User: How can a helical minibinder grip a site made mostly of loops, where charged side chains lie among prolines and aromatic rings? The target is a DUF2911 domain-containing protein from Aquimarina.

Target sequence: MKKHIILFVLFTVCTTLFAQDFEKVDPSPMDATYYPPKAAKRFFESTPEKIAALAPKIKVLYSRPQKKGREIFGNLVPYNKLWRAGANEIPELILNVPAEIGGKKLEPGNYSFAILPTKDTWTLYINTATDMWGVYTYDKSKNLCEVKANTNTTSNEIEAFSIAMYKKSEQLIHLKMGWDNTVVEFPITLM

Starting binder: MTRLERLKAIFRAIEKAYRETNALAKANGGYDRLSTMMLEGGQYLMDQYLDEIEEQEAADAAAQ

A model of the two together, with the target as the first chain:
Amino acid sequence: MKKHIILFVLFTVCTTLFAQDFEKVDPSPMDATYYPPKAAKRFFESTPEKIAALAPKIKVLYSRPQKKGREIFGNLVPYNKLWRAGANEIPELILNVPAEIGGKKLEPGNYSFAILPTKDTWTLYINTATDMWGVYTYDKSKNLCEVKANTNTTSNEIEAFSIAMYKKSEQLIHLKMGWDNTVVEFPITLM
Amino acid sequence: MTRLERLKAIFRAIEKAYRETNALAKANGGYDRLSTMMLEGGQYLMDQYLDEIEEQEAADAAAQ
Repeated sequence: MKKHIILFVLFTVCTTLFAQDFEKVDPSPMDATYYPPKAAKRFFESTPEKIAALAPKIKVLYSRPQKKGREIFGNLVPYNKLWRAGANEIPELILNVPAEIGGKKLEPGNYSFAILPTKDTWTLYINTATDMWGVYTYDKSKNLCEVKANTNTTSNEIEAFSIAMYKKSEQLIHLKMGWDNTVVEFPITLM
Repeated sequence: MTRLERLKAIFRAIEKAYRETNALAKANGGYDRLSTMMLEGGQYLMDQYLDEIEEQEAADAAAQ
């Protein structure tokens, strides 16, 4: 009888130790960015026409590591190694409209992307596999397309890895990425 | 050792292993699954430890 009571208490403590409430906010929080940039806030606009013009066309989900006094590219993020473009999960590219990237027409859907950084260029790879932690099991056979772009150096450091999208011309937007003193922009053509 | 001192010591050990793994991979034909897993896991652990270090530093400052 006493052994059964002790075992029951130990079992209860063990099950409690494996139970989780809510997770702590990750040091590299997941974030979202949109095209148009104001898509999530479109209902602050005063007219139905302005609201409709801001309907979300593209959404990017990604995790945002911080530099915290570290040197990033060439150090924390090695050159010539496929990089998950953030932290934790590989970023997700959500297309609500057709788009052309790297000469490839992509239908609306969910995609992932990763970066091969070099000192002078980044190559963006679009892939069909999503919901992957990092790229250590990355399957290159699921690559749909790639785009290479030149790096640019900024005078101001970018503390947290950041992604934004903006219009360049009628059908052309840029997917802009930056961390530390490096910024790169990739063209996306909306169909 | 204080908690802060232990956190910093472990962070430095992780950072050292990270740098050495990266250097070995670069010198020996590039990265494979295990070296990539070590680097990505190392970045994850470094970020966790930096977050804990910042929290401990803030707690220590508030206690002054």

Reply: It has to pair with polar groups while covering the nonpolar surface between them. Here the binder's second helix makes most of the contacts, helped by the first helix and the connecting loop. Every structure and effect on binding that follows is a computed estimate, not a measurement.

User: In the first round, how does a binder carrying E40L+E54R fare against the start?

Reply: Likely far worse. On helix 2, binder E40 hydrogen-bonds to the backbone of target V135 and Y136, while binder E54 forms a salt bridge with target K68. Leucine's side chain cannot make such hydrogen bonds, and arginine would bring positive charge toward a lysine. Either could hurt, but the variant cannot be placed reliably, so its contacts are unknown. The starting design stays.

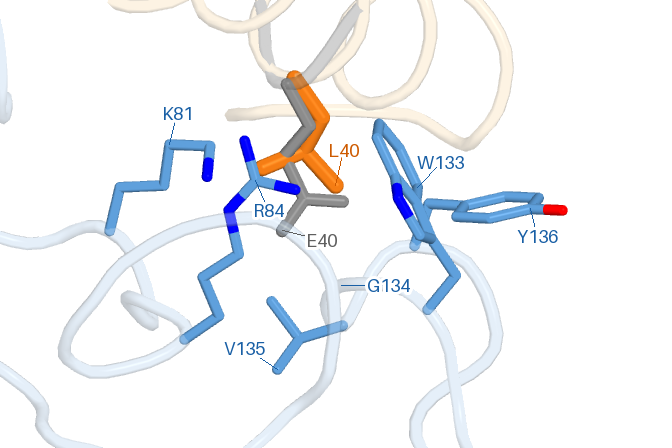
E40L is overlaid on the earlier pose near target R84, V135 and Y136, with the old side chain gray, the new one orange and target residues blue. Throughout, dashed lines are the polar contacts of just the one model drawn; a bond that most other predictions lack is treated as absent in the text.

User: Is M46Q positive, negative or null for affinity?

Reply: Positive, most likely. The methionine on helix 2 only grazes target R70 and L76, whereas glutamine hydrogen-bonds to R70, its amide oxygen plausibly suiting the arginine's donor groups. Binder N22 and Q43 also gain hydrogen bonds to the backbone of target N75 and G86, respectively. M46Q is carried forward.

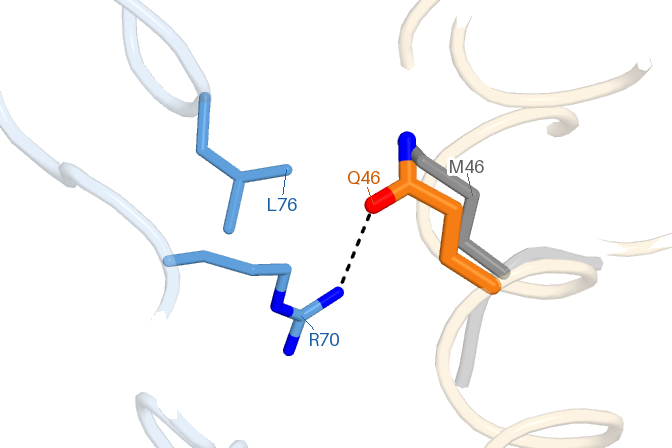
M46Q is shown beside target R70 and L76.

User: Is binding impaired by Y18H+G42L?

Reply: No, it is predicted to improve. On helix 1, histidine does what tyrosine does, resting against target L76 and hydrogen-bonding to its backbone. Binder position 42 has no lasting target contact as either residue. The new bonds from binder N22 and Q43 disappear, as does binder Y31's contact with target P78, so the contacts don't explain the gain. Leucine may steady helix 2 better than glycine, but neither substitution is tested alone. Both join M46Q in the best design so far.

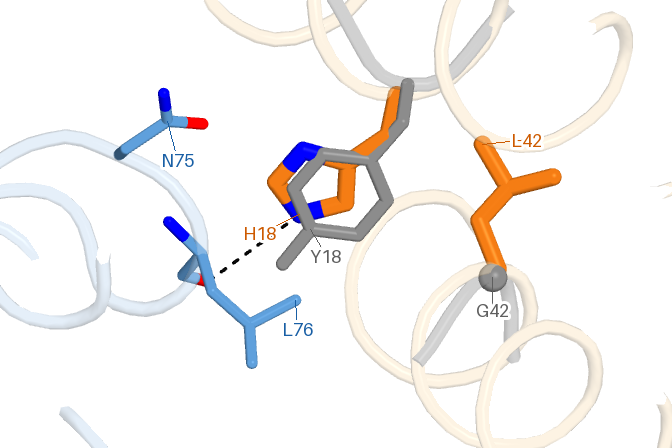
Y18H+G42L is shown with target N75 and L76.

User: Would L39A+Q46M count as affinity-maturing?

Reply: No, it is expected to erode affinity, and is not kept. On helix 2, alanine scarcely reaches target K81, which the leucine lies against. Methionine gives up the hydrogen bond to target R70, and binder H18 loses its bond to target L76. Undoing the earlier gain at position 46 probably contributes, while the cost of L39A alone is unknown.

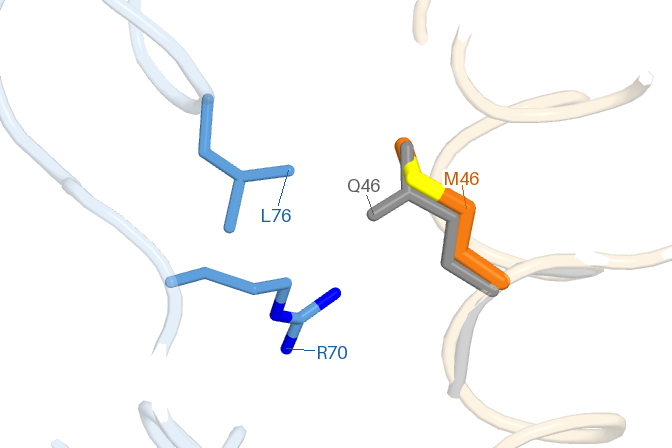
Q46M is shown beside target R70 and L76.

User: How would I14L+Q43E compare with the best design so far?

Reply: Likely on par. Binder position 14, on helix 1, makes no consistent target contact either way. On helix 2, E43 keeps the glutamine's contact with target L76 and adds a salt bridge to target R84, while binder Y31 picks up target N80. The cost of stripping water from the new charge may offset the bridge. Neither substitution is adopted.

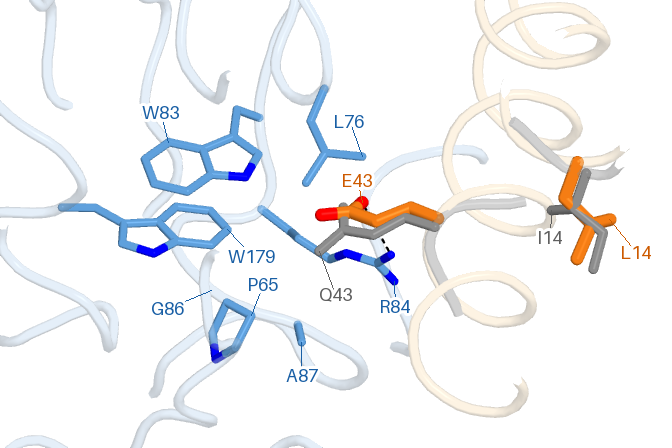
I14L+Q43E is shown with target residues including L76, R84 and G86.

User: How would you rate H18K for affinity?

Reply: Strongly negative, most likely. Lysine only brushes target L76 and lacks histidine's hydrogen bond to its backbone, and binder N22 loses contact with target P78. Tyrosine and histidine both offer a ring bearing a hydrogen-bond donor, which may fit here better than a flexible, charged chain. H18 stays.

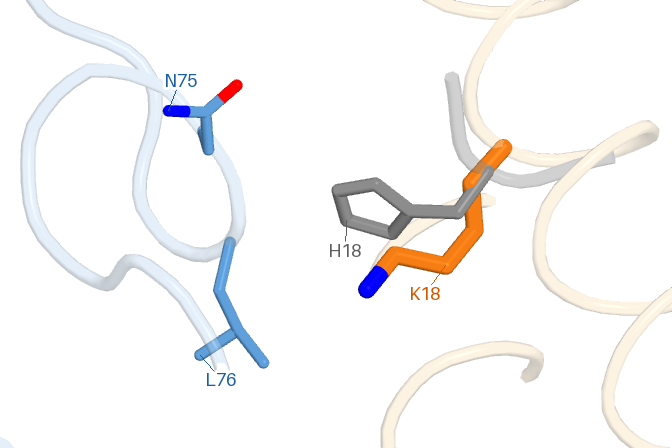
H18K is shown beside target N75 and L76.

User: Does Q46F impair binding?

Reply: Yes, severely, according to the prediction. Phenylalanine settles against target L76 but cannot replace the hydrogen bond to target R70. The added nonpolar contact appears a poor trade for that polar pairing, and the binder keeps Q46.

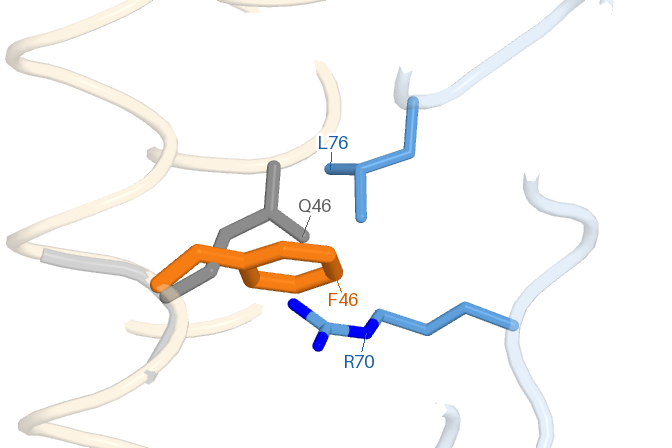
Q46F is shown with target R70 and L76.

User: Would Q48E+L50E mature affinity?

Reply: No, predicted affinity falls sharply. Both positions lie on helix 2. Binder E48 still touches target P27, as the glutamine does, but puts negative charge near target D26. Binder L50 lies against target K68 and R70, whereas E50 keeps only K68 and forms no salt bridge. Repulsion and lost packing may both matter, though this round cannot separate them. The pair is dropped.

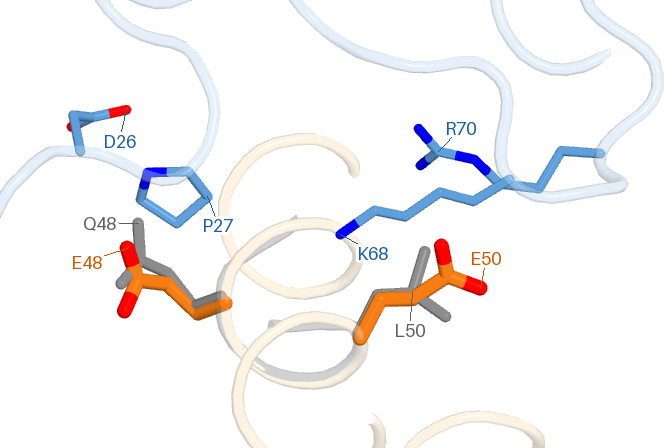
Q48E+L50E is shown with target D26, P27, K68 and R70.

User: Were the binder to carry Q46N, how would it fare?

Reply: Likely worse than the best design so far. Asparagine still hydrogen-bonds to target R70, so the contacts alone don't account for the decline. Its shorter side chain may make that bond with less favorable geometry. Glutamine remains.

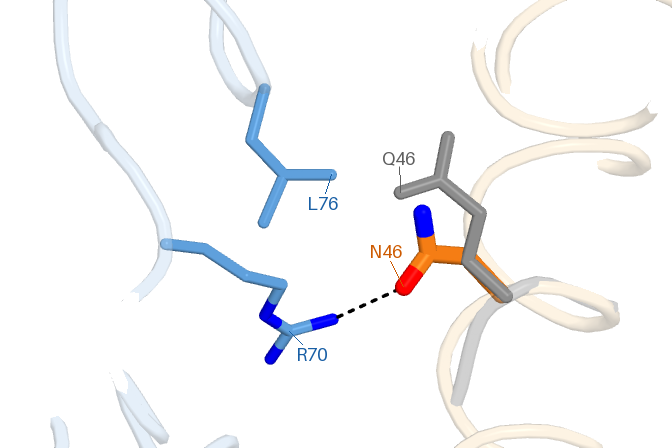
Q46N is shown near target R70 and L76, with the earlier binder overlaid on the new pose.

User: Is E40L+L50Q positive, negative or null for affinity?

Reply: Most likely negative, by a wide margin. No dependable bound arrangement emerges, so the new contacts cannot be read. Leucine removes the carboxylate that binds the backbone of target V135 and Y136, and glutamine replaces the leucine lying along target K68 and R70. E40L again comes with another substitution, so its share is uncertain. Neither is kept.

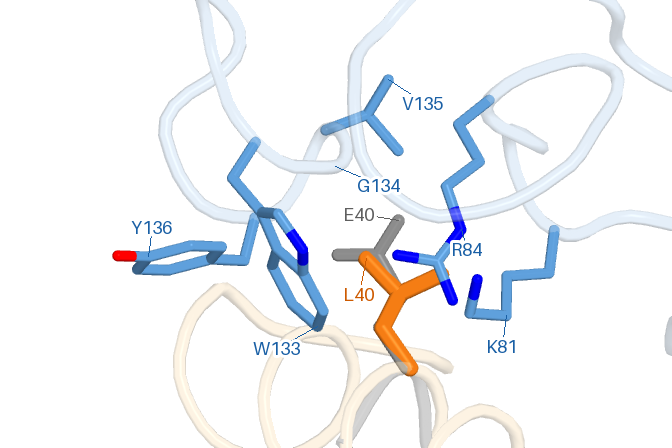
E40L is overlaid on the earlier pose near target R84, W133, V135 and Y136.

User: Is binding impaired by D51G?

Reply: No, it is predicted to be preserved. The aspartate on helix 2 forms a salt bridge with target K24 and touches target P27. Glycine loses the bridge and hardly meets the proline, while binder Y31 regains target P78. Binder E52 and E55 also pair with K24, which may make D51 dispensable. With no clear gain, the substitution is not adopted.

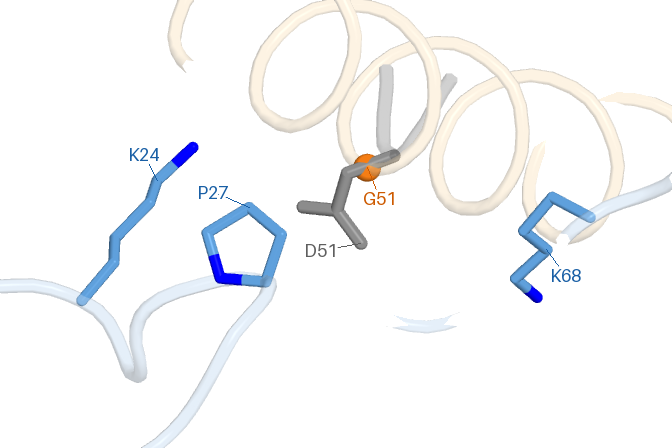
D51G is shown with target K24, P27 and K68.

User: Is Q46L an affinity-maturing substitution?

Reply: No, it lowers modelled affinity. Like methionine, leucine only skims target R70 and L76 and offers the arginine no hydrogen bond. Binder Y31 gains contact with target N80, apparently too little to compensate, so Q46 stays.

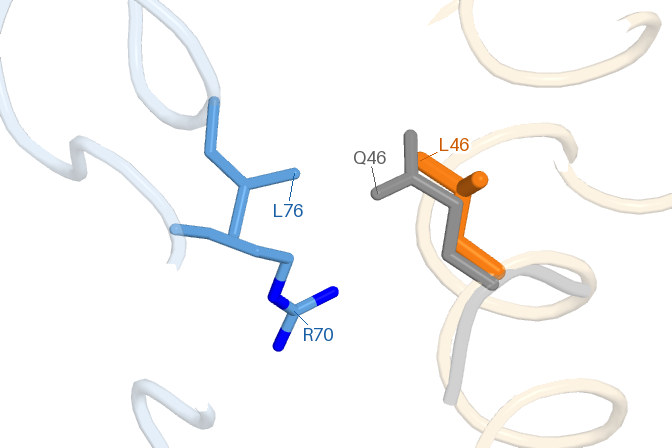
Q46L is shown beside target R70 and L76.

User: How would Y31D+T36V fare against the best design so far?

Reply: Likely far worse. In the binder's loop, aspartate retains tyrosine's contact with target K81 and adds a salt bridge to it. On helix 2, valine keeps threonine's contacts with target V135 and Y136 but loses K81. Removing the aromatic ring, the threonine hydroxyl or both may cost more than the bridge returns. The pair is set aside.

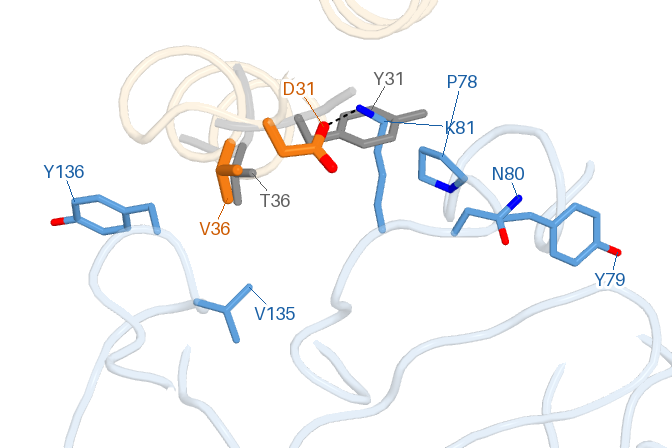
Y31D+T36V is shown with target residues including K81, V135 and Y136.

User: How does Y31D+E40Y rate for affinity?

Reply: Very negative, most likely. The variant's position on the target is too uncertain to assign contacts. Binder Y31 otherwise rests on target K81, and binder E40 nestles against target R84, W133, G134 and V135. A bulky tyrosine may neither fit there nor reproduce glutamate's hydrogen bonds, though Y31D could also contribute. Neither is carried forward.

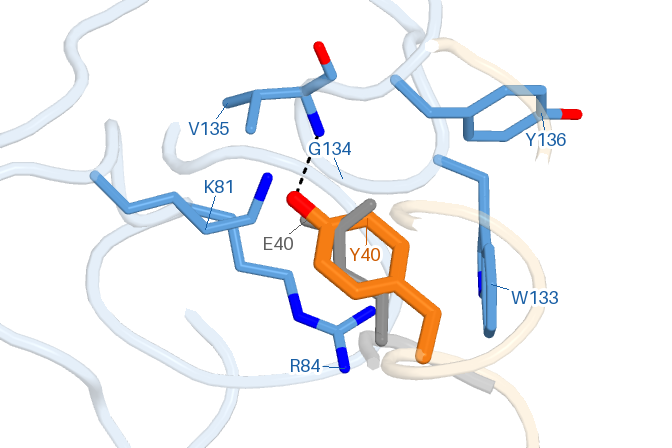
E40Y is shown with target residues including R84, W133, V135 and Y136.

User: Does Q46I impair binding?

Reply: Yes, the computed loss is large, and Q46 is retained. Isoleucine makes only glancing contact with target R70 and L76, and the hydrogen bond is gone. Its contacts resemble leucine's and don't explain the greater penalty, though branching next to the backbone may suit the helix less well.

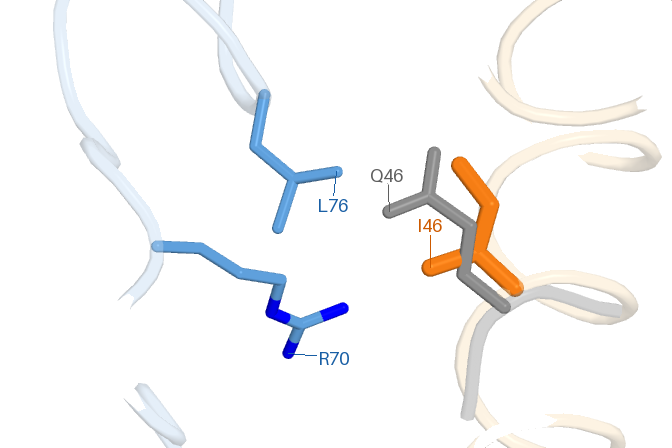
Q46I is shown beside target R70 and L76.

User: Which design is best overall?

Reply: The one carrying Y18H+G42L+M46Q, which is predicted to bind far better than the start and has a confidently modelled interface.

Final binder: MTRLERLKAIFRAIEKAHRETNALAKANGGYDRLSTMMLEGLQYLQDQYLDEIEEQEAADAAAQ

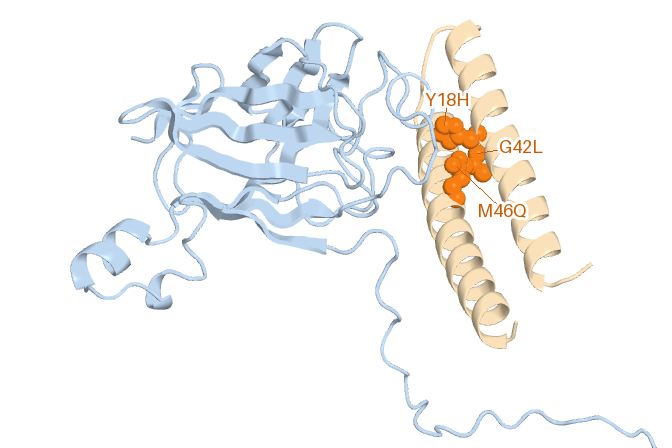
The final complex is shown with the target pale blue, the binder pale orange and the side chains that differ from the start as orange spheres.

User: What does this target want from a binder?

Reply: The predictions favor well-placed hydrogen bonds surrounded by packing. The clearest preference is glutamine at binder position 46, facing target R70, where the shorter amide and every nonpolar residue tried fare worse. At binder position 18, they favor a hydrogen-bonding ring against target L76 over lysine, with histidine doing best when accompanied by leucine at binder position 42.

Binder E40 appears to anchor the target loop at V135 and Y136. Every variant with leucine or tyrosine there loses a reliable placement, although each carries another substitution. Paired substitutions likewise suggest keeping binder Y31, T36 and L39 around target K81, a neutral Q48 near target D26, and L50 along target K68 and R70.

Binder D47, E54 and the acidic group of D51, E52 and E55 complement target R70, K68 and K24, respectively, though D51 seems expendable. Extra salt bridges bring no predicted gain in the combinations tried, so the predictions argue against giving up packing or a well-placed hydrogen bond merely to add charge.